Designing a minibinder for Bacteroidales protein CbbY

Target, CbbY: MVSRSKPDPEGYLLGAKEIGLSADDCVVVEDSLQGLRAGKAAGAKVIGIATTLSRKEIEADADIVFDSISDVTTEILRNI

Starting binder: MKKKYLKRTFDVDENGRMHFVSSEEIEKSDIDKDSSPRLIPSEDDRPFFGIIKIDDEEKKLYIDGFYYQ

Co-folded model of the target and the binder:
Amino acid sequence: MVSRSKPDPEGYLLGAKEIGLSADDCVVVEDSLQGLRAGKAAGAKVIGIATTLSRKEIEADADIVFDSISDVTTEILRNI
Amino acid sequence: MKKKYLKRTFDVDENGRMHFVSSEEIEKSDIDKDSSPRLIPSEDDRPFFGIIKIDDEEKKLYIDGFYYQ
């Protein structure tokens, strides 16, 4: 049961645990500052999507930024 | 909270981009554990937590996981 909201990492930690993973082996895809920060705090790699916010607003909280989720390719998912 | 487990299927195009095909309900035990796990956010403000499997032969990507209802 998740009891703490983003930017607290609890949701990502519990989600990874539910499927048998460590969050630090995972990738988070987010378009919100609170979500990006939650992913980083969980130890995950973080892909930021600059739809609501600009690249400049989110780049400090992401490992890589795309303008649209459609720009995230299988090659990106394999290599991050 | 109650969990719903799904297999999400995507077509992978020539540029490696993913196009949603279908979603089907599965059991937790059906989640295909791989060496390259990933977490993917949900489309409806509900995060979807899933494991990604890429099938280069069929040009498909599958995400087996769950979200909180």

Every structure here is computed, and every verdict on binding comes from a prediction about the interface, not a measurement.

Assume the binder gets lysine in place of Arg17, phenylalanine in place of Leu39 and alanine in place of Phe49. Is binding predicted to drop? On the target, the arginine bonds to Ser70 and Asp71, the leucine contacts Ala16, Cys26 and Val27's backbone, and the original phenylalanine covers Gly11, Tyr12 and Gly15.

Yes, sharply, so the starting design remains the reference for comparison. Lys17 loses both bonds, Phe39 moves to target Val29 and Leu77, and Ala49 meets target Gly15 and Ile19. Alanine probably covers that helix poorly, though the mutations cannot be judged separately.

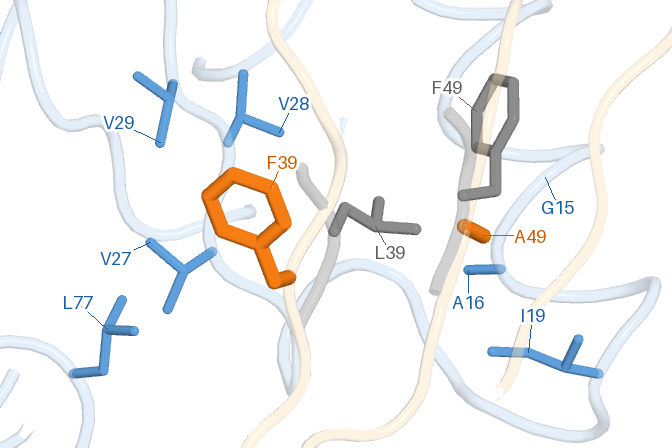
Phenylalanine in place of Leu39 and alanine in place of Phe49 (old gray, new orange), with target Gly15, Ala16 and Val29 (blue). The close-ups each come from a single predicted structure, whose polar contacts are dashed; the text goes by what most predictions agree on, which may be fewer bonds.

With glutamate in place of Lys3, isoleucine in place of Leu39 and leucine in place of Ile51, would binding strengthen? Lys3 forms a salt bridge with target Glu18, and Ile51 touches target Ile19.

No, it is predicted to weaken. Glu3 faces a like charge on target Glu18, Ile39 loses its backbone bond, and Leu51 shifts to target Leu21. Repulsion plausibly contributes.

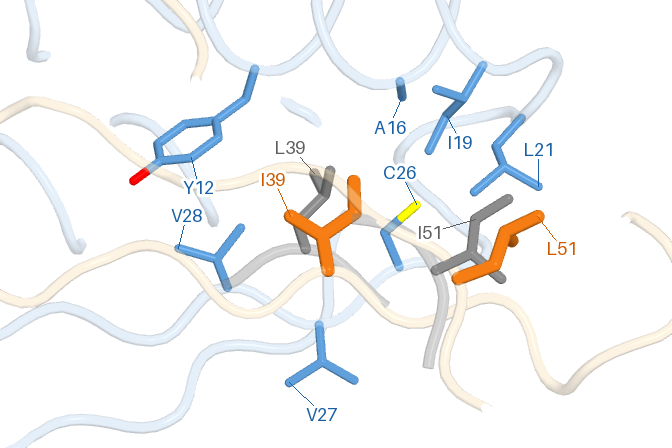
Isoleucine in place of Leu39 and leucine in place of Ile51, with target Ala16, Ile19 and Leu21.

Is the variant with lysine in place of Arg17, arginine in place of Lys28 and methionine in place of Leu39 the better binder? Lys28 pairs with target Glu18.

No, it is predicted comparable, and the reference stays. Lys17 and Arg28 preserve the salt bridges, while Met39 loses its backbone bond and only grazes the target. Conserved charges and methionine's flexibility may explain the tolerance.

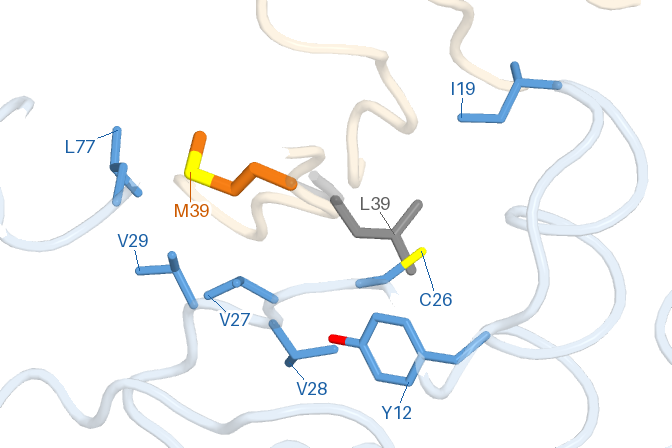
Methionine in place of Leu39, with target Val27, Val29 and Leu77.

Do arginine in place of Lys3, asparagine in place of Gly16 and valine in place of Arg38 weaken or strengthen binding? Gly16 bonds to target Thr74's backbone; Arg38 touches target Val27 and bonds to target Leu77's backbone.

They weaken predicted binding. Arg3 and Asn16 keep the old contacts, while Val38 meets target Ile19, Leu21, Cys26 and Val27's backbone. These gains may not replace arginine's long polar reach.

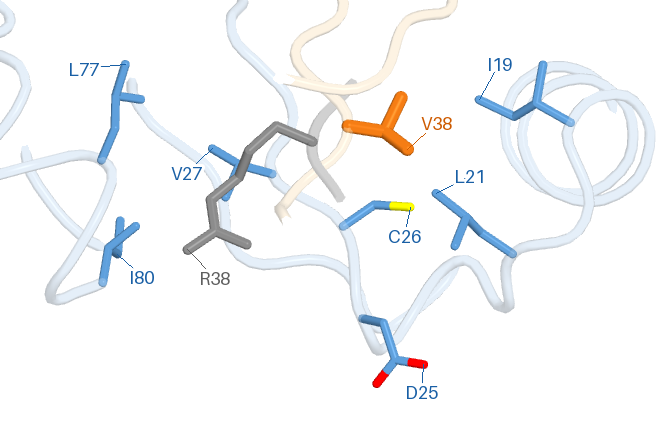
Valine in place of Arg38, with target Leu21, Val27 and Leu77.

Which tag suits tryptophan in place of Arg38, glutamine in place of Pro41 and isoleucine in place of Gly50: better, worse or tie? Pro41 rests on target Val29, and Gly50 brushes target Ile19.

Predicted far worse. The model finds no reliable placement, so contacts cannot explain why; added bulk is one possibility.

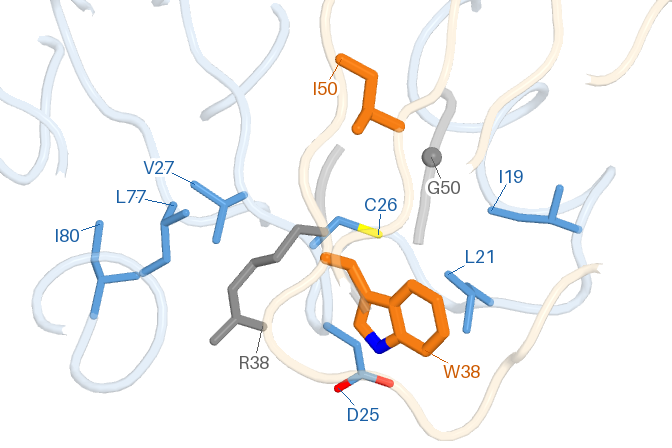
Tryptophan in place of Arg38 and isoleucine in place of Gly50, with target Ile19, Val27 and Leu77.

Assume serine in place of Asn15, tyrosine in place of Gly50 and glutamine in place of Ile54. Is binding predicted to drop? Asn15 skims target Thr73, while Ile54 lies against target Thr74 and Arg78.

Yes, steeply, and the complex's arrangement is uncertain. Crowding by tyrosine or the loss of a hydrophobic contact could be responsible.

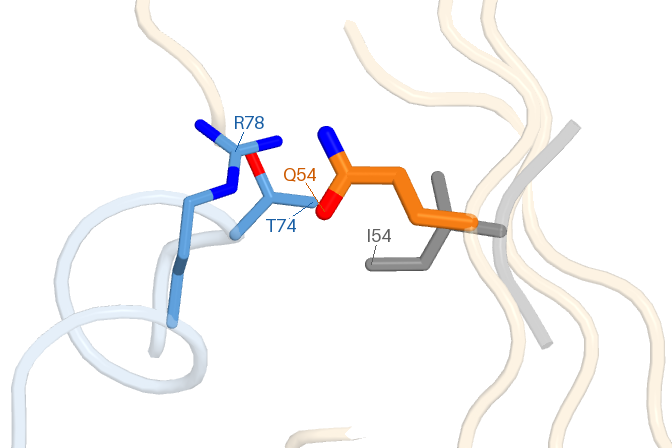
Glutamine in place of Ile54, with target Thr74 and Arg78.

If the binder carried isoleucine in place of Pro41, leucine in place of Ile52 and serine in place of Asp64, would binding strengthen? The first two touch target Val29 and Leu77 respectively; Asp64 has no lasting contact.

Yes, it is predicted stronger, and this becomes the reference. Ile41 contacts target Tyr12 and Val28 and forms backbone hydrogen bonds with target Val27 and Val29. The other mutated positions behave as before. Proline lacks a backbone NH, so replacing it probably extends pairing between the two proteins' strands.

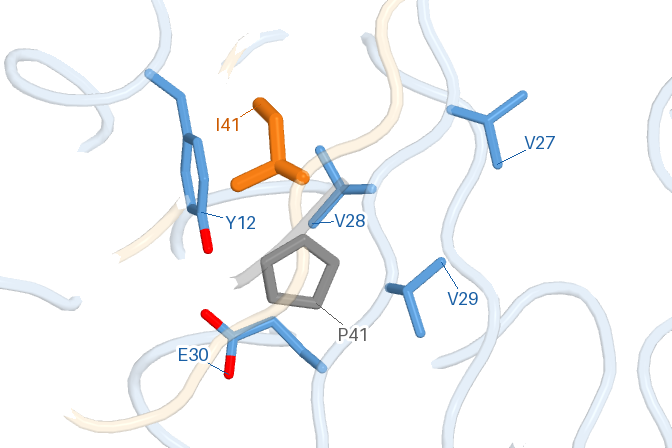
Isoleucine in place of Pro41, with target Tyr12, Val27, Val28 and Val29.

Is the variant with glutamate in place of Ile40, tyrosine in place of Phe49 and lysine in place of Ile54 better? Ile40 touches target Val27, Phe49 target Tyr12 and Gly15, and Ile54 target Arg78.

No, it is predicted far worse, with no trustworthy arrangement. A charge against valine, or lysine beside arginine, may be costly.

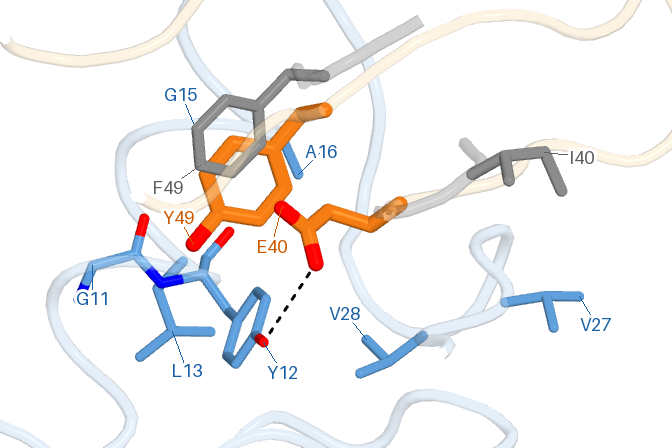
Tyrosine in place of Phe49 and glutamate in place of Ile40, with target Tyr12, Gly15 and Val27.

Do lysine in place of Arg17, tyrosine in place of Arg38 and leucine in place of Ile54 weaken or strengthen binding? The arginines bond to the target backbone at Ser70 and Leu77.

Predicted binding weakens. Lys17 keeps its salt bridge, Tyr38 leans on target Val27, and Leu54 makes only faint contact. Both bonds to the backbone disappear, which likely contributes.

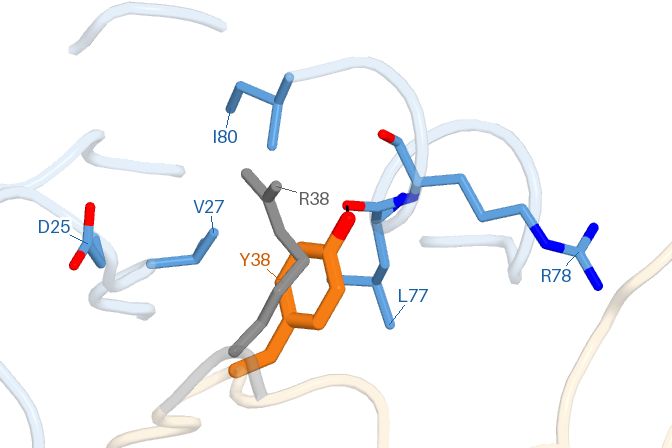
Tyrosine in place of Arg38, with target Val27, Leu77 and Ile80.

Better, worse or tie for histidine in place of Ser42, proline in place of Glu43 and serine in place of Ile54? Ser42 grazes target Val29; Glu43 pairs with target Lys6 and target Val29's backbone.

Predicted worse. Pro43 loses steady contact, while His42 and Ser54 hardly reach the target. Proline offers neither charge nor backbone NH, probably fraying the strand pairing.

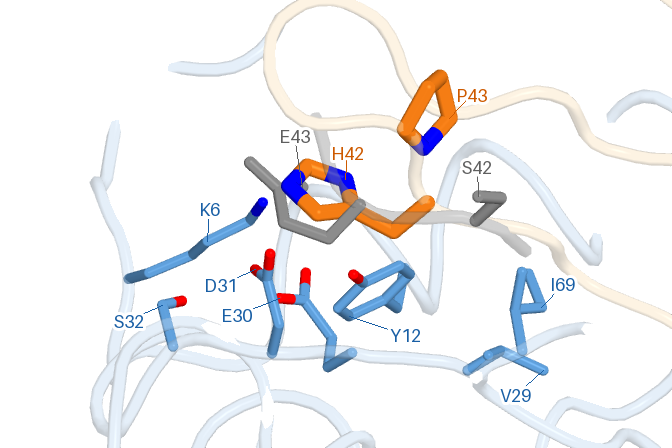
Proline in place of Glu43 and histidine in place of Ser42, with target Lys6, Val29 and Glu30.

Assume histidine in place of Val12, glutamine in place of Arg17 and methionine in place of Ser42. Is binding predicted to drop? Val12 touches target Thr74, and Arg17 still engages target Ser70 and Asp71.

Yes. His12 retains its contact and Met42 settles against target Val29, but Gln17 loses the salt bridge and binder Met18 loses some packing. Those losses seem to outweigh the gain.

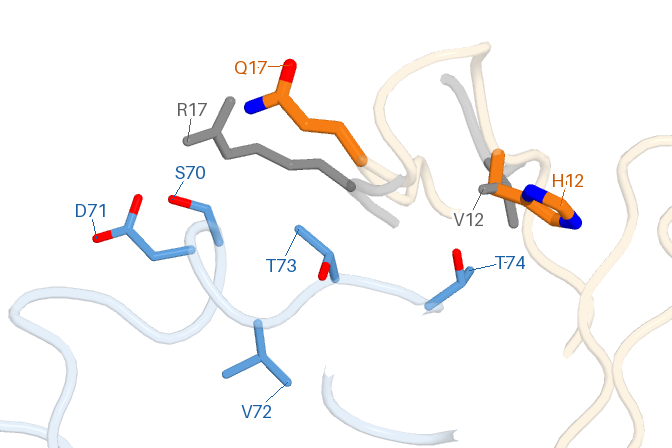
Glutamine in place of Arg17 and histidine in place of Val12, with target Ser70, Asp71 and Thr74.

With valine in place of Arg38, phenylalanine in place of Glu43 and isoleucine in place of Gly50, would binding strengthen? These residues reach target Leu77, Lys6 and, faintly, Ile19, respectively.

No, it is predicted much weaker. The binder shifts: Val38 meets target Leu21 and Cys26, Phe43 merely brushes target Ile69, and Ile50 has no stable partner. Lost polar anchors and added bulk may both matter.

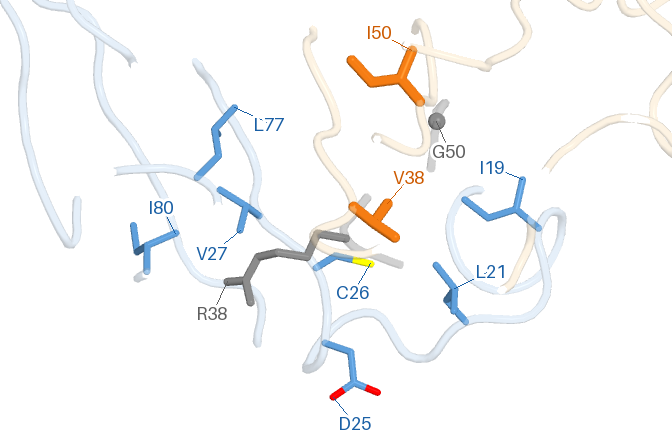
Valine in place of Arg38 and isoleucine in place of Gly50, with target Ile19, Leu21 and Cys26.

Is the variant with serine in place of Asp34, isoleucine in place of Ser42 and aspartate in place of Glu43 better? Asp34 lacks steady contact, Ser42 skims target Val29, and Glu43 pairs with target Lys6.

Yes, it is predicted better and becomes the reference. Ser34 stays uninvolved, Ile42 nestles against target Val29, and Asp43 keeps the salt bridge and backbone bond while adding a hydrogen bond to target Tyr12. Extra packing and a shorter acid probably help, despite nearby target Glu30.

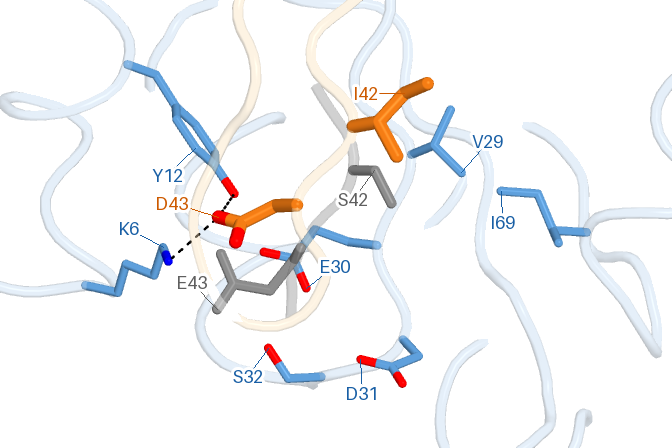
Aspartate in place of Glu43 and isoleucine in place of Ser42, with target Lys6, Tyr12 and Val29.

Do leucine in place of Lys28, alanine in place of Ile51 and serine in place of Asp56 weaken or strengthen binding? Lys28 and Asp56 form salt bridges with target Glu18 and Arg78; Ile51 touches target Ile19 and Leu21.

They strengthen predicted binding, giving a new reference. Both bridges vanish and Ala51 makes little contact, although Ser56 hydrogen-bonds to target Arg78. Binder Lys33 gains target Leu21, and binder Arg38 bonds to target Asp25's backbone. That binder loop may settle better, but the contacts offer no clear explanation.

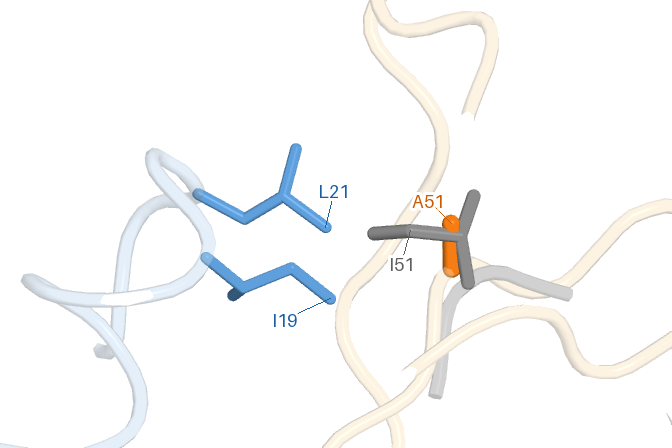
Alanine in place of Ile51, with target Ile19 and Leu21.

Better, worse or tie for threonine in place of Val12, tyrosine in place of Arg17 and arginine in place of Leu39? The first two contact target Thr74 and Asp71; Leu39 sits among target Ala16, Leu21 and Cys26.

Predicted far worse. Thr12 keeps its contact, Tyr17 trades the salt bridge for packing, and Arg39 loses its close fit and backbone bond. That hydrophobic patch probably disfavors a charge.

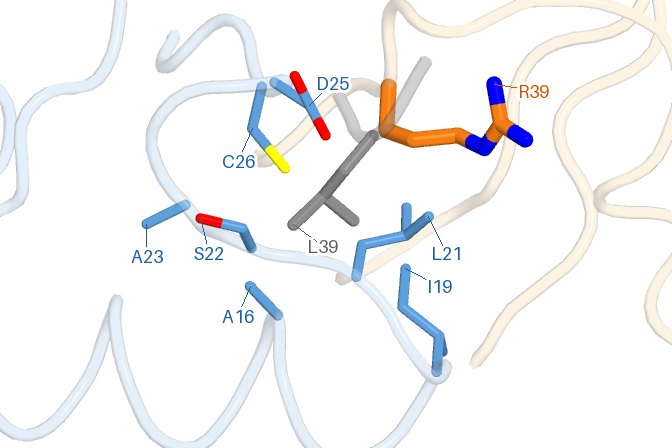
Arginine in place of Leu39, with target Ala16, Leu21 and Cys26.

Assume lysine in place of Asn15, phenylalanine in place of Ile41 and glutamate in place of Asp43. Is binding predicted to drop? Asn15 brushes target Thr73; the other two hold target Tyr12 and Val29's backbone.

Yes, greatly. Lys15 remains peripheral, Phe41 moves onto target Val29 and Ile69 without backbone bonds, and Glu43 disengages. Since glutamate made good contacts here earlier, the bulky ring is the likelier cause.

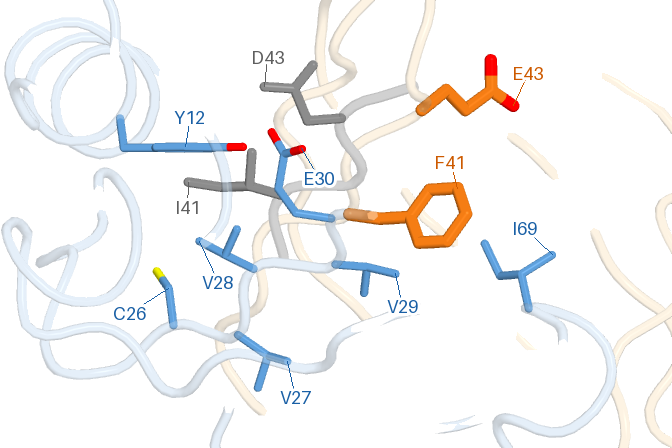
Phenylalanine in place of Ile41 and glutamate in place of Asp43, with target Tyr12, Val29 and Ile69.

The best design carries forward Leu28, Ser34, Ile41, Ile42, Asp43, Ala51, Leu52, Ser56 and Ser64. It is predicted to bind far better than the start, with a confidently modelled interface.

Final binder: MKKKYLKRTFDVDENGRMHFVSSEEIELSDIDKSSSPRLIIIDDDRPFFGALKIDSEEKKLYISGFYYQ

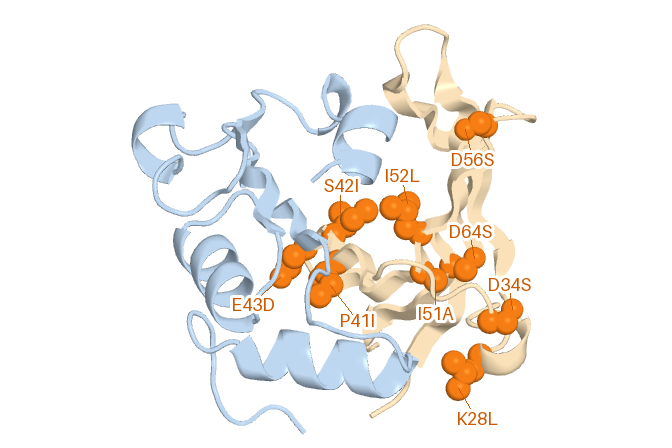
The final complex, with the target pale blue, the binder pale orange and mutated side chains as orange spheres.

The predictions favor a binder strand paired with the backbone of target Val27 and Val29. Along it, they favor leucine at 39 (methionine appears tolerated), isoleucines at 40 to 42, and aspartate at 43 to reach target Lys6 and Tyr12. Around it, they favor a positive charge at binder position 17 for target Asp71, and arginine at 38 for bonds to the target backbone. The binder's hydrophobic Met18, Leu52 and Ile54 cover the target helix around Thr74 and Leu77, while its Phe49 and Phe66 cover the helix around target Gly15.

Because mutations came in groups, the cautions are inferences. In the binder, the predictions disfavor proline at 41 or 43, aromatic rings at 39 or 41, charges at 39 or 40, bulk at 50, an acid at 3, and replacing Arg38, Phe49 or Ile54.